# Mutational analysis of a nanobody designed against a PqqD family protein

The target was a PqqD family protein from Actinomycetes: MRVRRAPVLDEVVRGEEAVVLVQGQILRVSALAHSVRELTADWTDLGDLAVALAARHGEPEGDPVELLRAVVADLEAAGLVETESPSQP

The starting nanobody, numbered sequentially along its chain, was: QVQLVETGGGLVQAGGSLRLSCAASGNIVDMNDMGWYRQAPGKQRELVAAISSGGSTKYADSVQGRFTISRDNAKNAVYLQMNSLTPEDTAVYFCNAVRYRDRKRGWWIEYWGQGTQVTVSS

The predicted pose of the binder on its target:
Amino acid sequence: MRVRRAPVLDEVVRGEEAVVLVQGQILRVSALAHSVRELTADWTDLGDLAVALAARHGEPEGDPVELLRAVVADLEAAGLVETESPSQP
Amino acid sequence: QVQLVETGGGLVQAGGSLRLSCAASGNIVDMNDMGWYRQAPGKQRELVAAISSGGSTKYADSVQGRFTISRDNAKNAVYLQMNSLTPEDTAVYFCNAVRYRDRKRGWWIEYWGQGTQVTVSS
Repeated sequence: MRVRRAPVLDEVVRGEEAVVLVQGQILRVSALAHSVRELTADWTDLGDLAVALAARHGEPEGDPVELLRAVVADLEAAGLVETESPSQP
Repeated sequence: QVQLVETGGGLVQAGGSLRLSCAASGNIVDMNDMGWYRQAPGKQRELVAAISSGGSTKYADSVQGRFTISRDNAKNAVYLQMNSLTPEDTAVYFCNAVRYRDRKRGWWIEYWGQGTQVTVSS
């Protein structure tokens, strides 16, 4: 799976958090969620993203890739990232 | 796409009642925390009422005993029943929802509605 930040109408960074205007909706996102967008200007492998986030924010409890998959799903549903999965053979 | 839409605002006489509704699109009904905030002209936005996913509630002192927050997961909605309204309750009322994923590192997304006007005349 690869992840890339989605275009948004406006984004204001305040400290480590952000306020984002997307599809007429105002969202406020944590520092960790904001880091995902910063790190995914281009298509980024989920495993590489998990490593980069751990370097910035420390190790999560549990499986870092599975947790990140859940977080990415939330961000995608909010319109903040896009995902790309390999096609089945 | 997750969105919050408030309805039920309007003009009401002092002593009256209103019921605000916050309809959630998408699958956010199981959000960790949901709440109502209000902002009067020239004032800061303040918490009015909150309800956790477990059903625990919290109220601002100024509305305790007059307002009731509830959630209905089957209808993807949160409600604010407002009784014994006074002109000081006049404000734009906003619905809010927060989803948490990683409490150790602090993963959360906070959603806001666009607001609904409540006007209480004397």

All structures and outcomes here were predicted by computation, and none was measured in an assay.

## The C-terminal stretch of CDR3

The first variant, Glu110→Pro in the binder's CDR3, ranked far below the starting design. Glu110 had held target Arg28 through packing, a salt bridge and a hydrogen bond between their backbones. Proline has neither a charge nor a backbone NH, which may explain why no reliable complex was predicted.

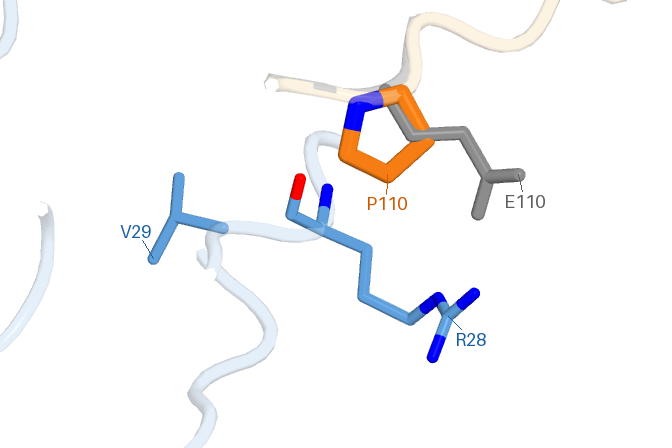
Glu110→Pro is overlaid on the earlier pose, with the old side chain in gray, the new one in orange, and target Arg28 and Val29 in blue. Throughout, dashed lines are the polar contacts of just the one model drawn; the text counts only contacts that most of the models share.

Ile109→Leu with Glu110→Asp was strongly disfavored by the calculation. Binder Ile109 had rested against target Val29, Asp74 and Leu75, but this variant could not be placed with confidence. Both mutations were conservative, suggesting that branching at 109, reach at 110, or both mattered.

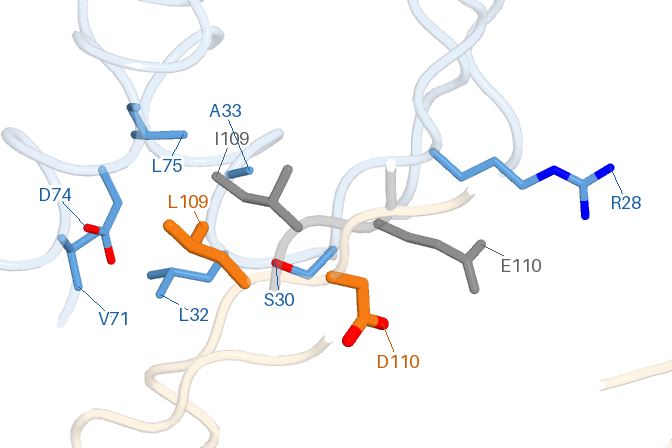
Ile109→Leu and Glu110→Asp are shown with target Arg28, Asp74 and Leu75.

Trp108→His with Ile109→Arg made the nanobody much less likely to bind, by the model, and left its position uncertain. Binder Trp108 had covered target Glu17, Arg28, Val29 and Ser30, with backbone hydrogen bonds to Ser30. Either the smaller ring or a new charge beside target Leu75 could have been responsible.

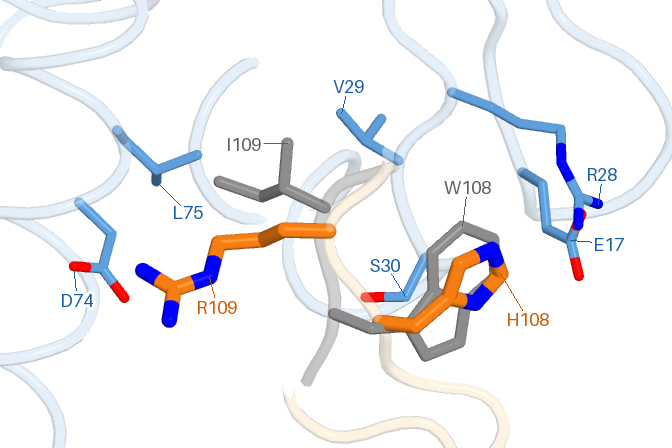
Trp108→His and Ile109→Arg are overlaid on the earlier pose near target Glu17, Ser30 and Leu75.

Ile109→Ala alone ranked lower than the starting design. The nanobody adopted a different pose, in which the alanine only grazed target Ile26 and Leu27. A methyl group was probably too small to replace the isoleucine's packing.

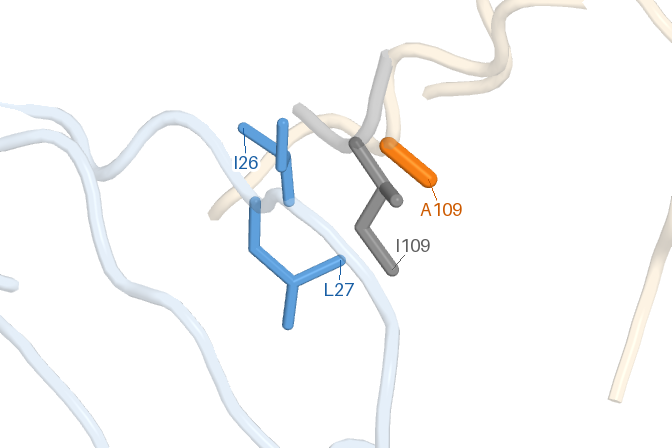
Ile109→Ala is shown near target Ile26 and Leu27, with the old binder overlaid on the new pose.

Glu110→Ala was computed to be highly unfavorable, and no dependable pose emerged. Unlike proline, alanine retains the backbone NH, so the result pointed to the glutamate side chain and its pairing with target Arg28.

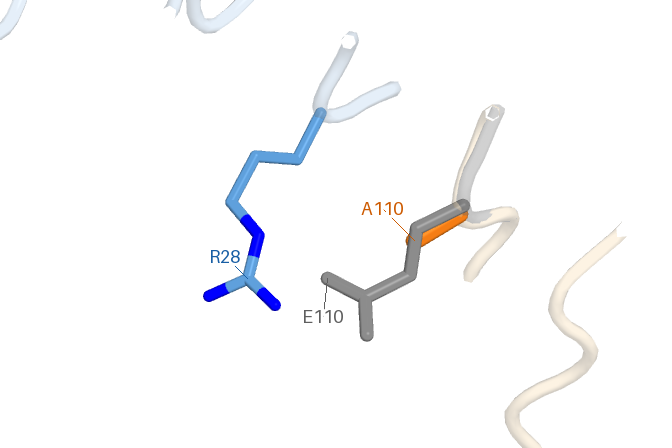
Glu110→Ala is shown beside target Arg28.

With Glu110→Thr, the design ranked far lower and again lacked a credible pose. A short, neutral hydroxyl side chain apparently could not substitute for a carboxylate that reached target Arg28.

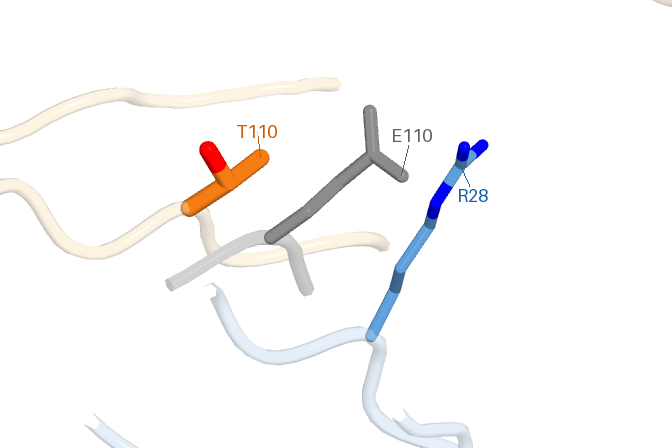
Glu110→Thr is shown with target Arg28.

Gly106→Tyr with Tyr111→Leu left the ranking essentially unchanged, so the starting design remained the running best. Binder residue 106 kept its backbone hydrogen bond to target Ser30. Whereas binder Tyr111 had lain against target Leu27 and Ala78, the leucine merely brushed Ile26 and Leu27. New contacts from binder Ile28 to target Asp74 and Ala77 may have offset this and other losses at binder Asp102 and Lys104.

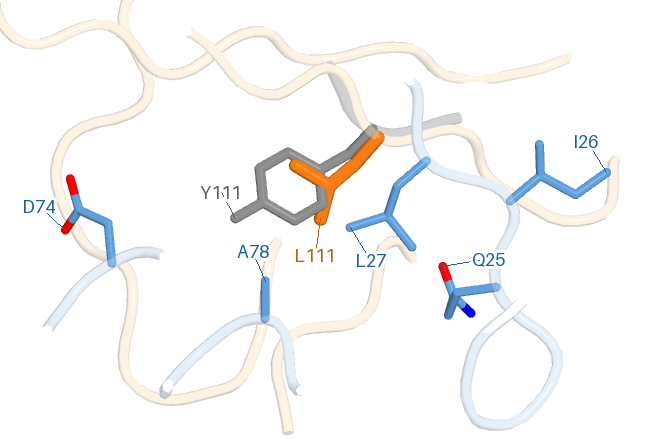
Tyr111→Leu is shown with target Ile26, Leu27 and Ala78.

## The middle of CDR3 and the target's helices

The calculation strongly disfavored Arg101→Phe with Trp107→Ile, and gave no trustworthy complex. Binder Arg101 had formed a salt bridge with target Asp74, while Trp107 had occupied a hydrophobic patch formed by target Leu32, Ala33, Val36, Leu53, Leu68 and Val71. The effects of removing the charge and the indole ring could not be separated.

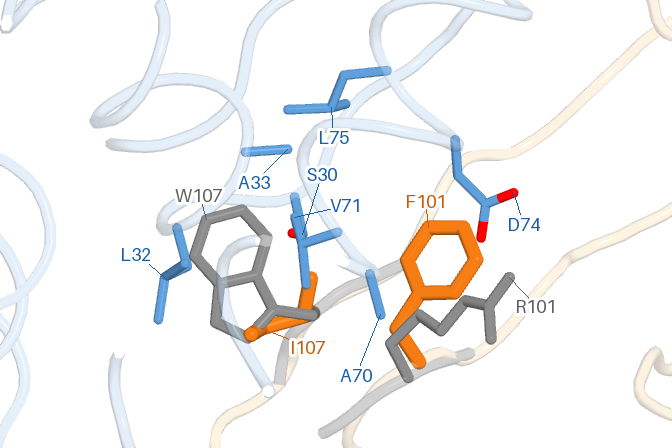
Arg101→Phe and Trp107→Ile are shown with target Leu32, Ala33, Val71 and Asp74.

Arg103→Thr with Trp108→Phe ranked higher and became the running best. Binder residue 103 had no stable contact before or after, and Phe108 reproduced the tryptophan's packing and backbone bonds to target Ser30. The contacts did not explain the gain, and neither mutation could be credited alone.

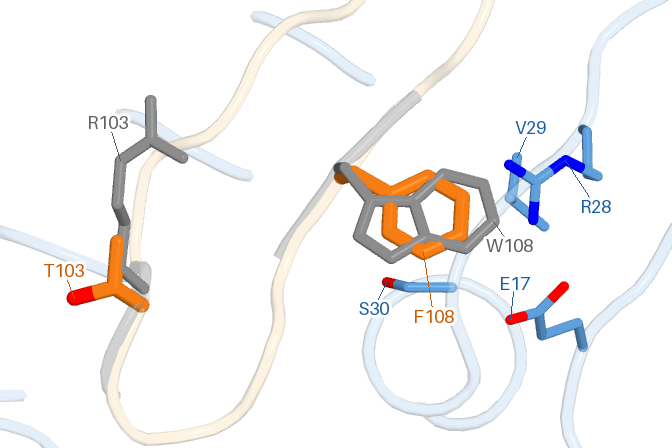
Arg103→Thr and Trp108→Phe are shown with target Glu17, Arg28, Val29 and Ser30.

On this background, Arg101→His was computed to be unfavorable. The arginine had touched target Ala70, Val71 and Asp74, whereas histidine packed only against Ala70 and replaced the salt bridge to Asp74 with a hydrogen bond. Its shorter, largely neutral side chain probably suited the aspartate less well.

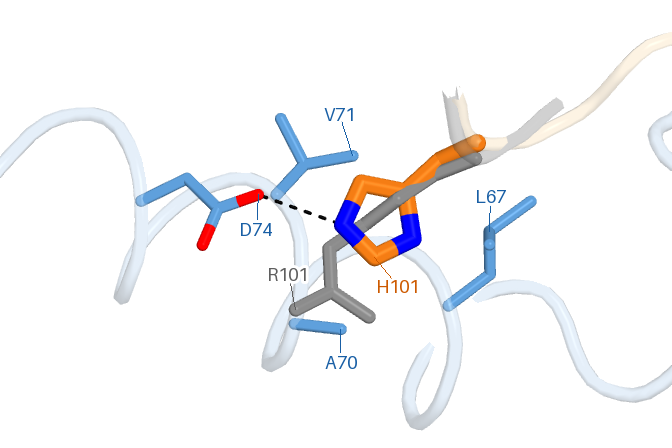
Arg101→His is shown with target Ala70, Val71 and Asp74.

Trp107→Phe made the design more likely to bind, by the model, and was carried forward. Phenylalanine kept the contacts that tryptophan had made in the running best, with target Leu32, Ala33, Val71 and Leu75, and added Asp74. Binder Asp102 also reached target Leu32, and binder Ile109 reached target Ala78. The smaller ring may have let the loop settle more closely against the helices.

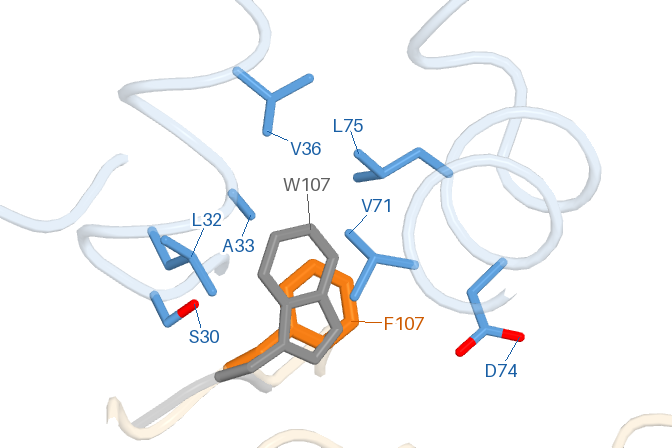
Trp107→Phe is shown among target Leu32, Ala33, Val71, Asp74 and Leu75.

Arg105→Phe with Ile109→Asp ranked far below the new running best, with no reliable placement. Binder Arg105 had contacted target Leu32, His57 and Pro60 and hydrogen-bonded to the backbone of Gly58. Binder Ile109 had sat against target Asp74, Leu75 and Ala78, where a carboxylate would face both a like charge and nonpolar groups. This mismatch was a plausible cause, although it was not isolated.

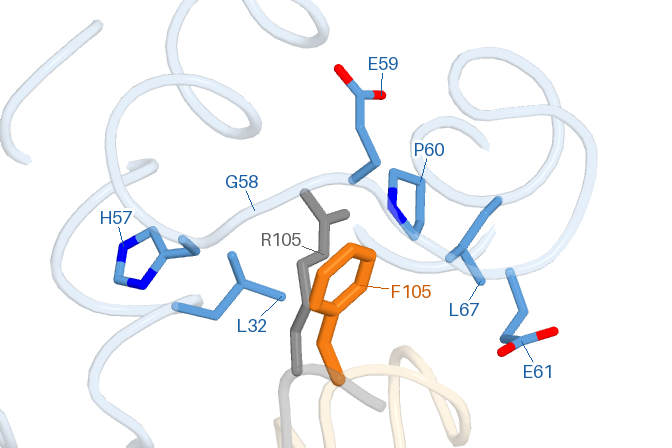
Arg105→Phe is overlaid on the earlier pose near target Leu32, His57, Gly58 and Pro60.

Combining Phe107→Val with Ile109→Phe was strongly disfavored by the calculation. Valine retained only target Leu32 and Val71, while the new ring at 109 spread across target Val29, Ala33, Val71, Asp74 and Leu75. Binder Asp102 lost its packing, and binder Gly106 lost its bond to target Ser30. Moving the bulk two positions along may have unseated the loop.

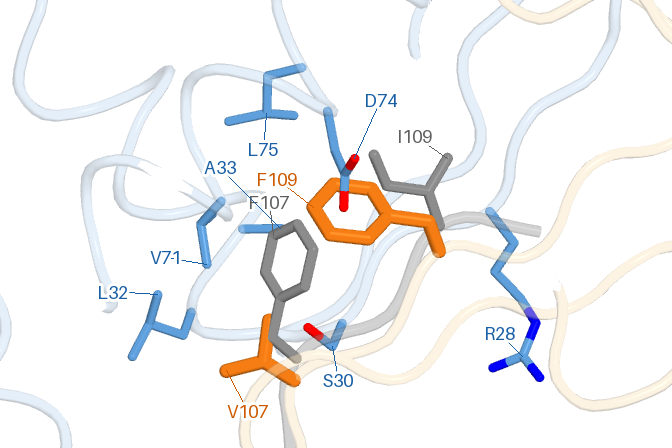
Phe107→Val and Ile109→Phe are shown with target Leu32, Ala33, Val71 and Leu75.

## Contacts along the length of CDR3

Tyr111→Leu, now alone, ranked about level with the running best and was not retained. Leucine stayed against target Leu27, but binder residues 109 and 111 both lost target Ala78. Binder Ile28 gained target Ala77 and Ala78, perhaps in compensation.

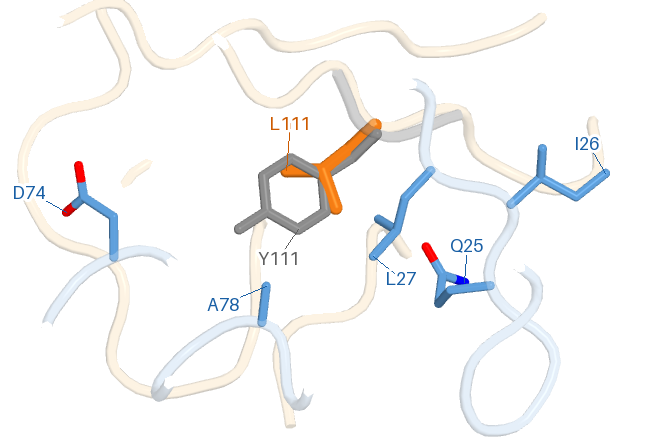
Tyr111→Leu is shown near target Gln25, Leu27 and Ala78.

After Arg101→Tyr, the model judged binding much less likely. Tyrosine lay against target Val71 and Asp74 and hydrogen-bonded to the latter, but the salt bridge was gone, and binder Asp102, Lys104 and Phe107 all lost packing. As with histidine, a hydrogen bond seemed a poor replacement for the charge pair.

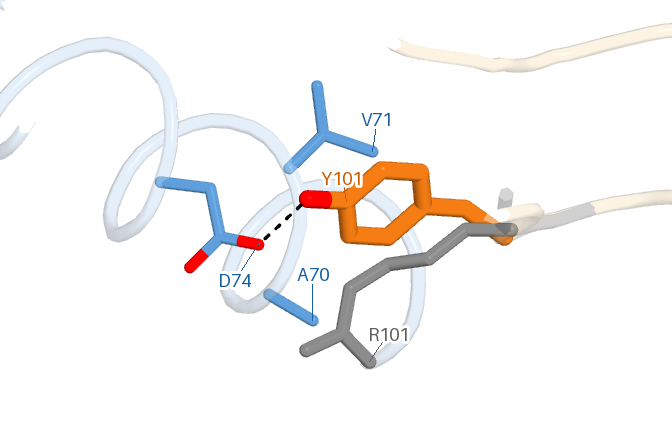
Arg101→Tyr is shown with target Ala70, Val71 and Asp74.

## The tip of CDR3

Arg105→Lys was computed to be roughly neutral and was not kept. Of the arginine's partners, lysine retained only target His57. Binder Arg101 and Asp102 also lost some packing, while binder Thr103 gained target Leu67. The arginine's wider contacts therefore appeared dispensable.

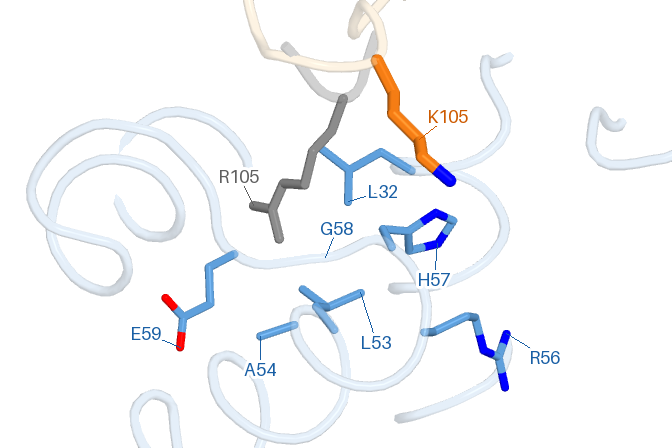
Arg105→Lys is shown with target Leu32, His57 and Gly58.

The calculation neither favored nor disfavored Lys104→Gln, and the running best stood. Lysine had hydrogen-bonded to the backbone of target Glu59 and leaned on Pro60 and Glu61, whereas glutamine hardly reached that loop. Binder Gln1 gained a hydrogen bond to target Gln23, and binder Asp102 lost target Leu32. The lysine's contacts seemed to contribute little on balance.

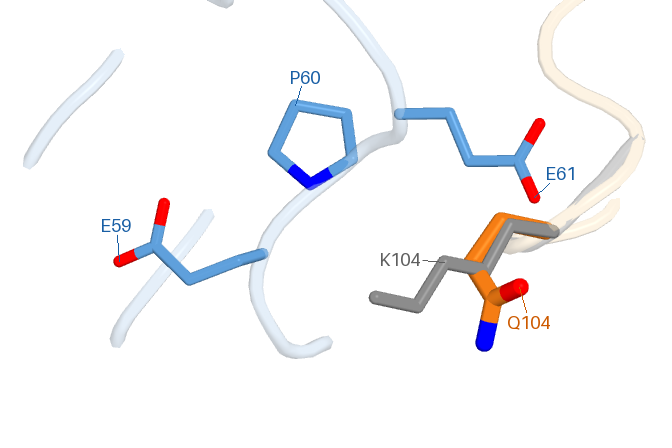
Lys104→Gln is shown beside target Glu59, Pro60 and Glu61.

Lys104→Tyr ranked higher and became the running best. Tyrosine gave up target Glu59 and Glu61, kept Pro60, and settled against Leu32, Leu67, Leu68 and Val71. Binder Gln1, Gln3 and Ile109 gained contacts, while binder Arg101 and Asp102 lost some packing. Since glutamine had made little difference, the gain probably came from covering hydrophobic surface with a ring rather than from removing the charge.

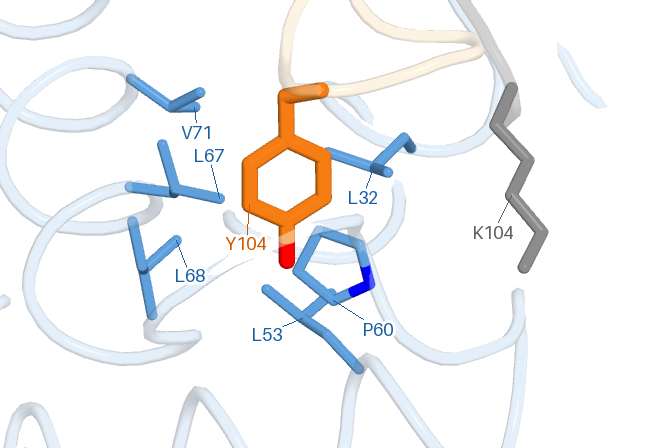
Lys104→Tyr is shown with target Leu32, Pro60, Leu67, Leu68 and Val71, with the old binder overlaid on the new pose.

## The interface as a whole

The best design carried Arg103→Thr, Lys104→Tyr, Trp107→Phe and Trp108→Phe. It ranked far above the starting nanobody, and its interface was predicted with confidence.

Its sequence was: QVQLVETGGGLVQAGGSLRLSCAASGNIVDMNDMGWYRQAPGKQRELVAAISSGGSTKYADSVQGRFTISRDNAKNAVYLQMNSLTPEDTAVYFCNAVRYRDTYRGFFIEYWGQGTQVTVSS

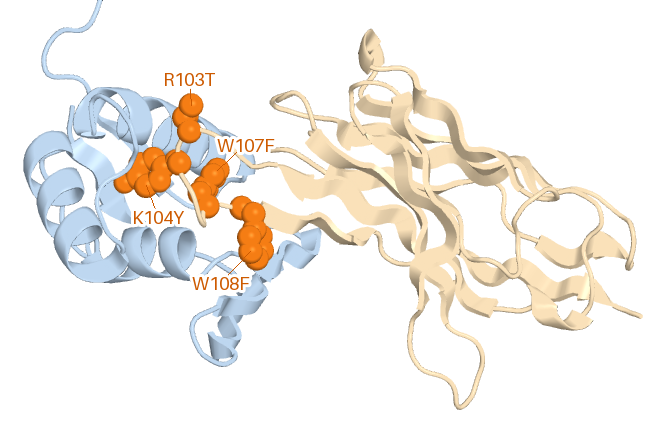
The final complex is shown with the target in pale blue, the binder in pale orange and the mutated side chains as orange spheres.

The predictions favored an interface carried by CDR3, with hydrophobic packing flanked by salt bridges. The target's helical patch, including Leu32, Val71 and Leu75, was best matched by tyrosine at binder position 104, phenylalanine at 107 and isoleucine at 109. Binder Gly106, Phe108 and Glu110 supplied backbone hydrogen bonds along target Arg28 to Ser30, with the ring at 108 lying over that stretch. The preferred charges were glutamate at 110, facing target Arg28, and arginine at 101, which shared target Asp74 with the unmutated binder Arg99.

Binder positions 105 and 111 tolerated lysine and leucine, respectively. By the model, the changes to avoid were removing the charge at 101 or 110 and shrinking 109 to alanine. Charged residues at 109 and smaller aliphatic residues at 107 also appeared only in strongly disfavored variants, although always alongside a second mutation.